# Reading the interface between a minibinder and YkoF

Our target was a protein from Priestia annotated as containing a putative thiamin/hydroxymethyl pyrimidine-binding YkoF domain. The sequence used may represent just one domain of it.

Target sequence: MEKINVGCRFTLSVMSDNFIDIILGALNEVDMSKVQRKTDRVSTFIEGTAKDVFEVVQAVYKSAGKSGKHIVLNATLSTGQHEEYFEETKIKPKENMSSNQQLCASFPVSTQFSLYPLDTPHYVDIIKSGIGAVKQQGVFAETVPFATALEGDVDKVFASLYECFMKSVQQARVVMTVNMSAHSPSSKR

The binder was a 67-residue miniprotein that met the target with two helices.

Starting design: SRMTPEERRALLQRILEFLRQRQGQTIQAVEDWARERGTPGAWAFLAYTREALAALERGLAEFLRRQ

Structure prediction before any mutation:
Amino acid sequence: MEKINVGCRFTLSVMSDNFIDIILGALNEVDMSKVQRKTDRVSTFIEGTAKDVFEVVQAVYKSAGKSGKHIVLNATLSTGQHEEYFEETKIKPKENMSSNQQLCASFPVSTQFSLYPLDTPHYVDIIKSGIGAVKQQGVFAETVPFATALEGDVDKVFASLYECFMKSVQQARVVMTVNMSAHSPSSKR
Amino acid sequence: SRMTPEERRALLQRILEFLRQRQGQTIQAVEDWARERGTPGAWAFLAYTREALAALERGLAEFLRRQ
Repeated sequence: MEKINVGCRFTLSVMSDNFIDIILGALNEVDMSKVQRKTDRVSTFIEGTAKDVFEVVQAVYKSAGKSGKHIVLNATLSTGQHEEYFEETKIKPKENMSSNQQLCASFPVSTQFSLYPLDTPHYVDIIKSGIGAVKQQGVFAETVPFATALEGDVDKVFASLYECFMKSVQQARVVMTVNMSAHSPSSKR
Repeated sequence: SRMTPEERRALLQRILEFLRQRQGQTIQAVEDWARERGTPGAWAFLAYTREALAALERGLAEFLRRQ
């Protein structure tokens, strides 16, 4: 039972003259009825269970990624109570929309994440355990300065981040920061 | 044993420093794209991205300060 309260603030950087349409289209396509949401001019904050938060962020990223444009997700995830003012959520699933888990888009991503266990002297062991969970999800993982680099399919990378997060929150409150890039011109080799 | 207040403050500062460094990579990528594209829309997108990433930093900083 994943009842841990998680907040996530994220932004999409979409390398396109049509970036507004791509971002708004992605936010409109995704079912956000299971999370609390606040959208401002430049970012979206959501709060809910870890499962629902990760599903929503993954769905938004995949929806934007269907464009084929170079997109970068920047997200911060944190456990605990967040004092954000939330908009009243108007639940309007699109007609014929499947669940967010059924959003069809598959593409490789290059990701770096950092995990910060809070208020514990055992943070090194918690981080190592989380990285161990990442390595069992079928992605390439490498330790780099201040982060863990992941390479793989978008769905497998999101599963890896989720498993790392869930393994870690069993032991401490955590912050996770994520930078995820798709369709980069430099990575298209 | 629990972290001292000094250790906690140093950790929180380090989290923000690393966030800024990683966000700088995103800003550089957008700036490179905007320079190559050369349109007023591309430059507007760079300004949007800077503001968006600053909002992420402020949100995290506020959260960490309350912990």

Picture the site as a floor of target strands, carrying small or polar residues such as Thr11, Ser13, Asn74 and Thr76. Around it lay a hydrophobic patch of Met15, Phe19 and Ile23, an aromatic region with Tyr116, Tyr123 and Phe146, and charged residues including Asp17, Arg41 and Asp119.

Every structure here came from a model, and every effect on binding was computed from those structures, not measured. Each trial was compared with the baseline, meaning the best design up to that point.

## 1. L53V

We begin in the binder's second helix, where Leu53 rested against Asn74 on a target strand. L53V brought a large predicted loss.

The variant could not be placed on the target with confidence, so there were no new contacts to read. Valine is shorter than leucine and branches close to the backbone, so it may have compromised both reach and helix stability. The starting design remained the baseline.

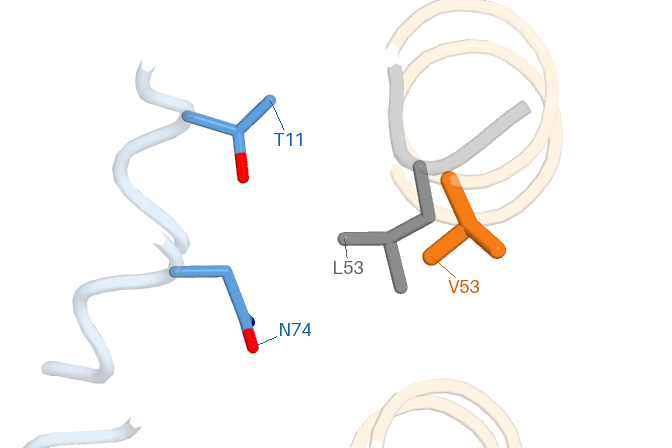
L53V is shown with target Thr11 and Asn74, with the old side chain in gray, the new one in orange and target residues in blue. Here and below, any dashes link polar atoms that lie close in one sampled model; some don't hold up in repeat predictions, and the text doesn't count them.

## 2. F18S

Over in the first helix, binder Phe18 lay against the rings of target Tyr116 and Phe146. F18S left predicted binding about the same.

Serine still touched Phe146 and made hydrogen bonds to its backbone and to Tyr116, while binder Gln21 also reached Phe146. These interactions may have made up for the missing ring. The mutation was not kept.

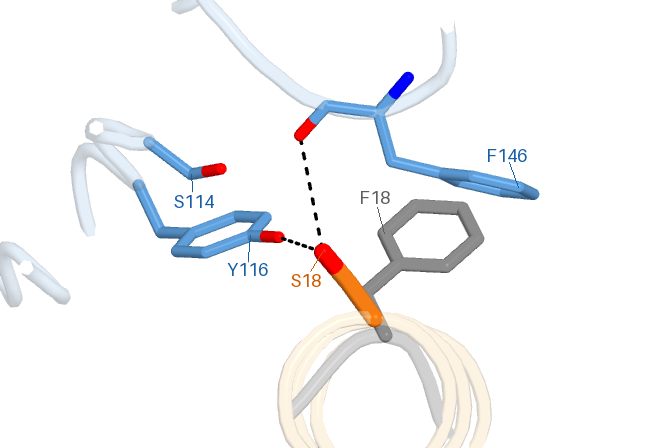
F18S appears beside target Ser114, Tyr116 and Phe146.

## 3. S1Q+A55I

S1Q+A55I changed two lightly engaged binder residues: terminal Ser1 grazed target Pro121, and Ala55 in the second helix brushed target Arg9, Val42 and Ser43. Together they produced a predicted loss.

Gln1 only skimmed the target's 119–121 loop. Ile55 settled against Arg9, but binder Leu19 lost target Thr76. The bulkier isoleucine may have shifted the binder, although neither mutation was tested alone. Both were dropped.

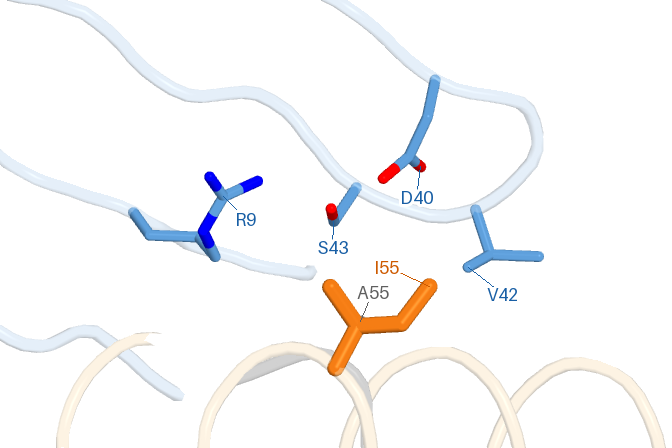
A55I is drawn with target Arg9, Asp40, Val42 and Ser43.

## 4. T26S+L53S

T26S+L53S put a serine in each helix. Binder Thr26 had touched target Val72 and hydrogen-bonded to Asn74 and Asn179, while Leu53 leaned on that same Asn74. The predicted loss was large, and the baseline stood.

No reliable binding arrangement emerged. Since valine at position 53 had a similar effect, losing the leucine could have been enough, which leaves the contribution of T26S unknown.

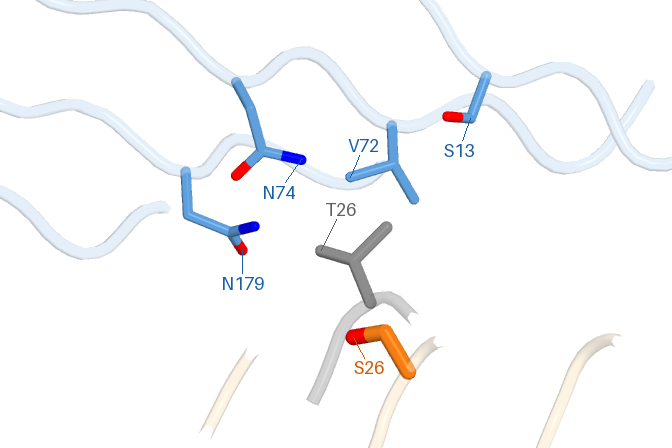
T26S is shown among target Ser13, Val72, Asn74 and Asn179.

## 5. F18W

F18W enlarged the binder ring that sat against target Tyr116 and Phe146. The result was a predicted loss.

Tryptophan hydrogen-bonded to target Ser114 and contacted Phe146, Thr177, Val178 and Asn179, and binder Leu11 gained Tyr116. But notice the cost: binder Leu19 left target Thr76, and binder Leu56 left target Phe10 and Thr11. Accommodating the big ring probably disturbed how both helices sat on the strands. It was not retained.

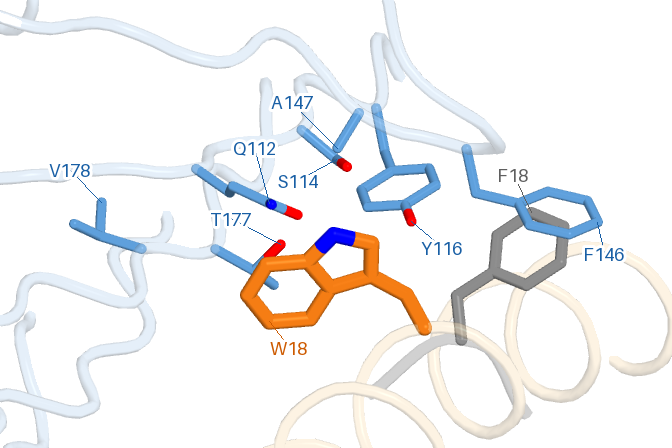
F18W is drawn with target residues including Ser114, Tyr116, Phe146 and Thr177.

## 6. F18N

F18N replaced the same phenylalanine, the neighbor of target Tyr116 and Phe146, with a small amide. This gave a predicted gain, and F18N entered the baseline.

Asn18 formed a hydrogen bond to Tyr116. That bond alone cannot explain the result, because serine made one too. A side chain of moderate size may simply have fitted here more comfortably than a ring.

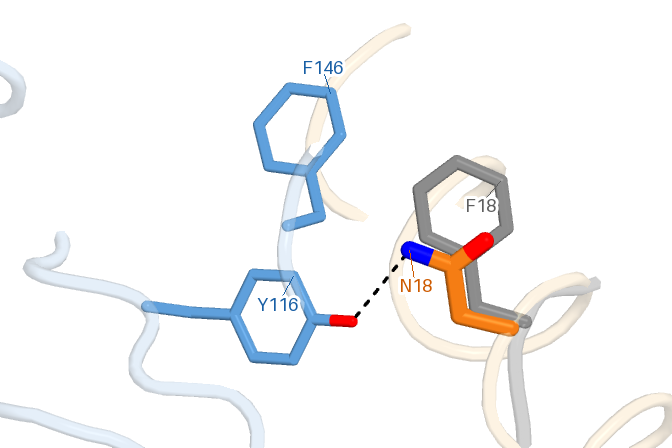
F18N appears next to target Tyr116 and Phe146.

## 7. W33H

Further along the first helix, binder Trp33 covered Met15 and Ser16 in a target loop. With W33H came a large predicted loss.

Histidine kept the Met15 contact but not Ser16, and far away binder Arg66 gained contact with target Glu83. The smaller, more polar ring was probably a poor substitute for tryptophan's broad surface against methionine. Trp33 stayed.

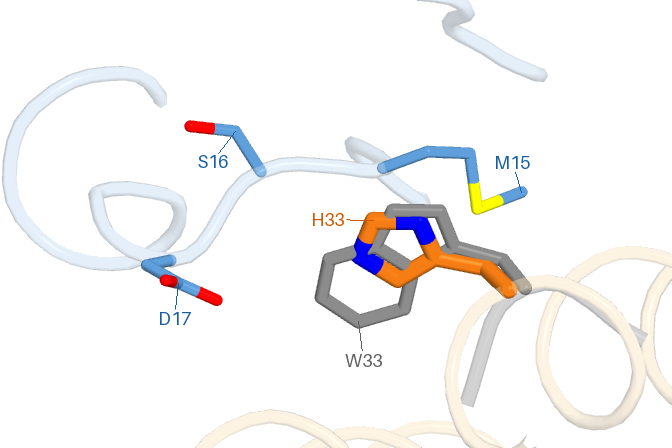
W33H is shown against target Met15, Ser16 and Asp17.

## 8. L53V+L64A

L53V+L64A shortened two leucines in the binder's second helix. Leu53 had sat against target Asn74, whereas Leu64 made only glancing contact with target Val175. The pair caused a large predicted loss and was discarded.

Once again, the model offered no dependable placement. L53V had done that by itself in the starting design, so we learned little about Leu64.

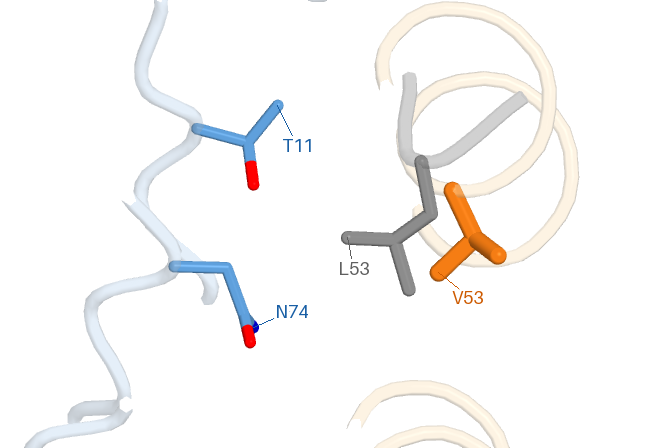
L53V is drawn beside target Thr11 and Asn74.

## 9. G59E

Binder Gly59, in the second helix, scarcely reached target Arg9. G59E, which added a negative charge there, led to a predicted loss.

Glutamate did lie against Arg9 and form a salt bridge, and the backbone of binder Arg22 gained a hydrogen bond to target Asn179. However, binder Leu19 and Leu56 lost target Thr76 and Phe10, respectively. As with F18W, an attractive local interaction seems to have come at the expense of packing elsewhere. The baseline kept its glycine.

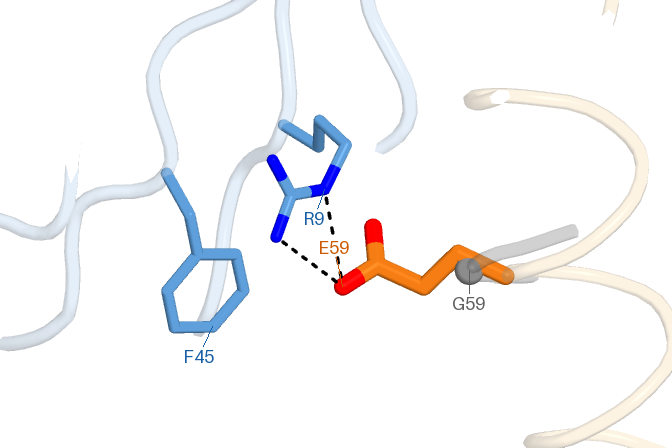
G59E appears with the target's Arg9 and Phe45.

## 10. L11Y

Early in the first helix, binder Leu11 only brushed target Tyr116, Pro117 and Leu118. L11Y yielded a predicted gain and was carried forward with F18N.

Tyrosine nestled against target Tyr116, Pro117 and Tyr123 and hydrogen-bonded to the Pro117 backbone. It likely filled underused space, offering a ring to ring-shaped neighbors and a polar tip to the backbone.

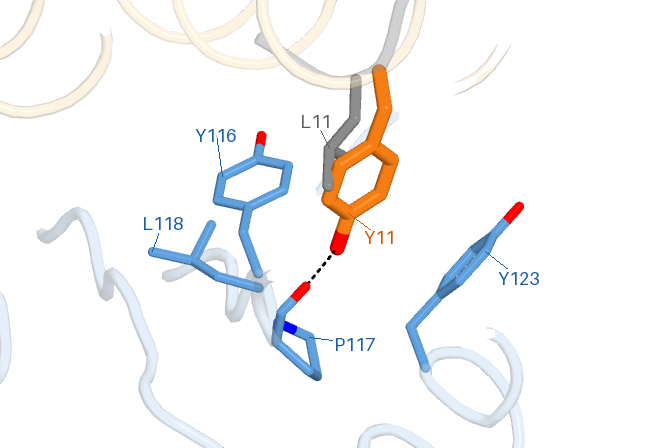
L11Y is shown among target Tyr116, Pro117, Leu118 and Tyr123.

## 11. V30Y

Binder Val30, also in the first helix, touched target Met15. Predicted binding was essentially unchanged by V30Y.

Tyrosine spanned target Ser13, Met15 and Val72, and the second helix gained contacts with target Asp17, Phe19 and Ile20. Meanwhile, binder Leu19 lost target Thr76 and Thr177, and binder Thr26 lost Val72. The exchanges apparently canceled out, and the baseline did not move.

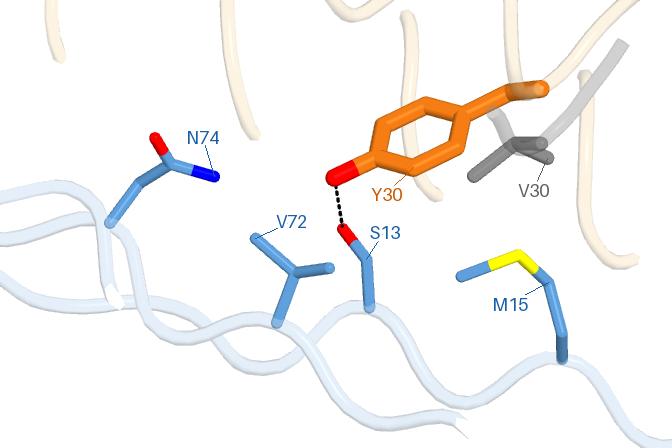
V30Y is drawn with target Ser13, Met15, Val72 and Asn74.

## 12. L12Y+F45A

L12Y+F45A added a ring to the first helix and removed one from the second. Binder Leu12 had grazed target Leu118, and binder Phe45 had pressed against target Ser13, Val14, Met15 and Phe19. The outcome was a predicted gain, so both joined the baseline.

Tyr12 still hardly met Leu118, and Ala45 retained only Phe19. Elsewhere, binder Arg2 contacted target Asp119, the backbone of binder Met3 hydrogen-bonded to it, and binder Tyr11 reached Leu118. The mutated residues' own contacts do not explain the gain. Perhaps the whole binder settled differently, but neither mutation can be credited alone.

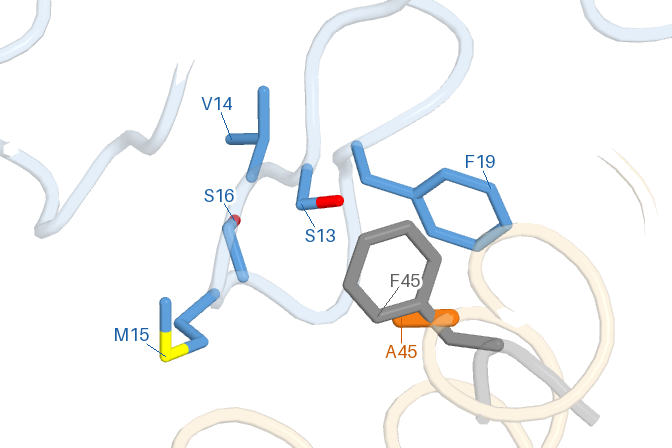
The binder's F45A appears with target Ser13, Val14, Met15, Ser16 and Phe19.

## 13. A52Q+L56Q

A52Q+L56Q made the second helix more polar. Binder Ala52 had touched target Thr11 and Val42, while Leu56 lay across target Arg9, Phe10, Thr11, Asn74 and Ala75. There was no clear predicted gain or loss.

Gln52 kept Thr11 and hydrogen-bonded to the Val42 backbone. Gln56 bonded to the backbones of Arg9 and Asn74 and reached target Thr76. Binder Arg22, though, lost hydrogen bonds to target Gln112 and Asn179. The new bonds may only have repaid those losses and the cost of burying amides. Neither mutation was kept.

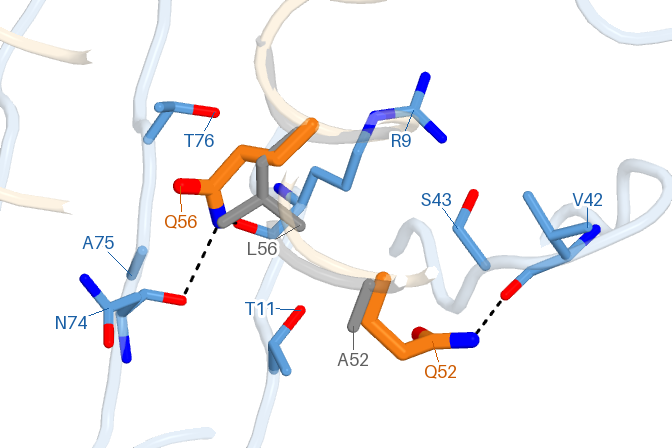
A52Q+L56Q is shown with target residues including Arg9, Thr11, Val42, Asn74 and Thr76.

## 14. N18M

In this baseline, binder Asn18 hydrogen-bonded to target Tyr116 and touched Phe146. N18M made little difference to the prediction, and asparagine stayed.

Methionine merely skimmed Tyr116. Binder Thr26 gained a hydrogen bond to target Asn179, while Arg22 lost its bonds to target Gln112 and Asn179. So a hydrogen bond from position 18 appeared dispensable, consistent with fit mattering more than polarity there.

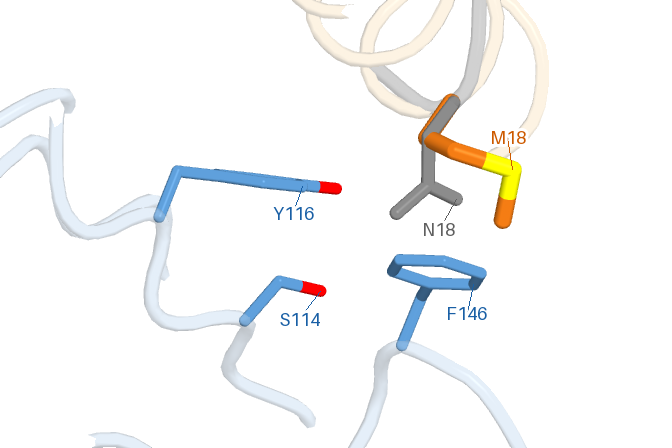
N18M is drawn beside target Ser114, Tyr116 and Phe146.

## 15. Y48A

Binder Tyr48, in the second helix, lay against target Phe19, Ile23 and Val42 and hydrogen-bonded to the Val42 backbone. After Y48A, predicted binding held roughly level.

Alanine kept only Phe19, and binder Arg22 and Thr26 rearranged as in the previous trial. The contacts do not explain why removing so much cost so little. The mutation was not adopted.

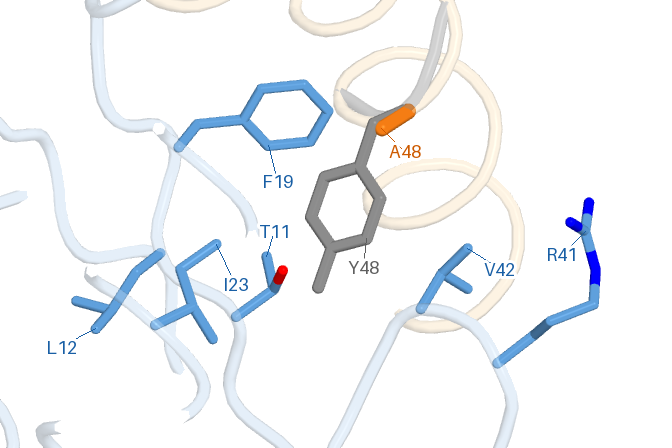
Y48A appears with target residues including Phe19, Ile23, Arg41 and Val42.

## What the predictions favored

The best design overall carried L11Y+L12Y+F18N+F45A. It showed a large predicted gain over the start, with a confidently modelled interface.

Final design: SRMTPEERRAYYQRILENLRQRQGQTIQAVEDWARERGTPGAWAALAYTREALAALERGLAEFLRRQ

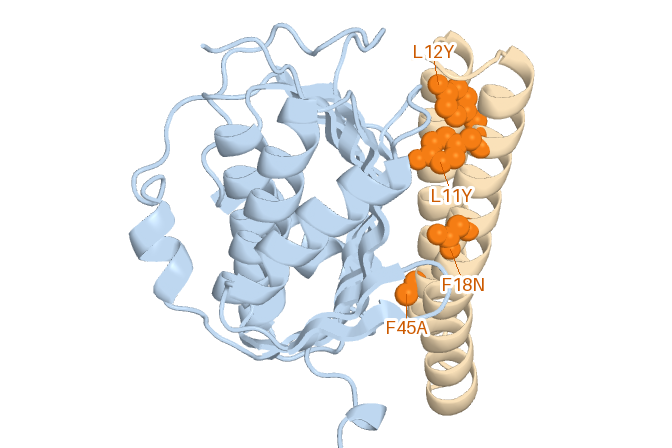
The whole final complex is shown with the target in pale blue, the binder in pale orange and the side chains that differ from the start as orange spheres.

So what did this target want from a binder? The predictions favored leucine at binder position 53 against target Asn74, tryptophan at 33 over target Met15 and Ser16, and tyrosine at 11 among target Tyr116, Pro117 and Tyr123. Around them, binder Arg8, Arg37 and Glu51 paired with target Asp119, Asp17 and Arg41, respectively, though no trial tested those salt bridges.

At binder position 18, asparagine was favored over phenylalanine, and methionine did about as well as asparagine. Tyr12 and Ala45 were favored as a pair. The binder also tolerated tyrosine at 30, alanine at 48, and glutamines at 52 and 56 together.

The predictions argued against shrinking positions 33 or 53, and against tryptophan at 18 or glutamate at 59. In those last two cases, new local contacts came with lost packing from binder Leu19 and Leu56, a reason to judge each side chain by what happens across the whole interface.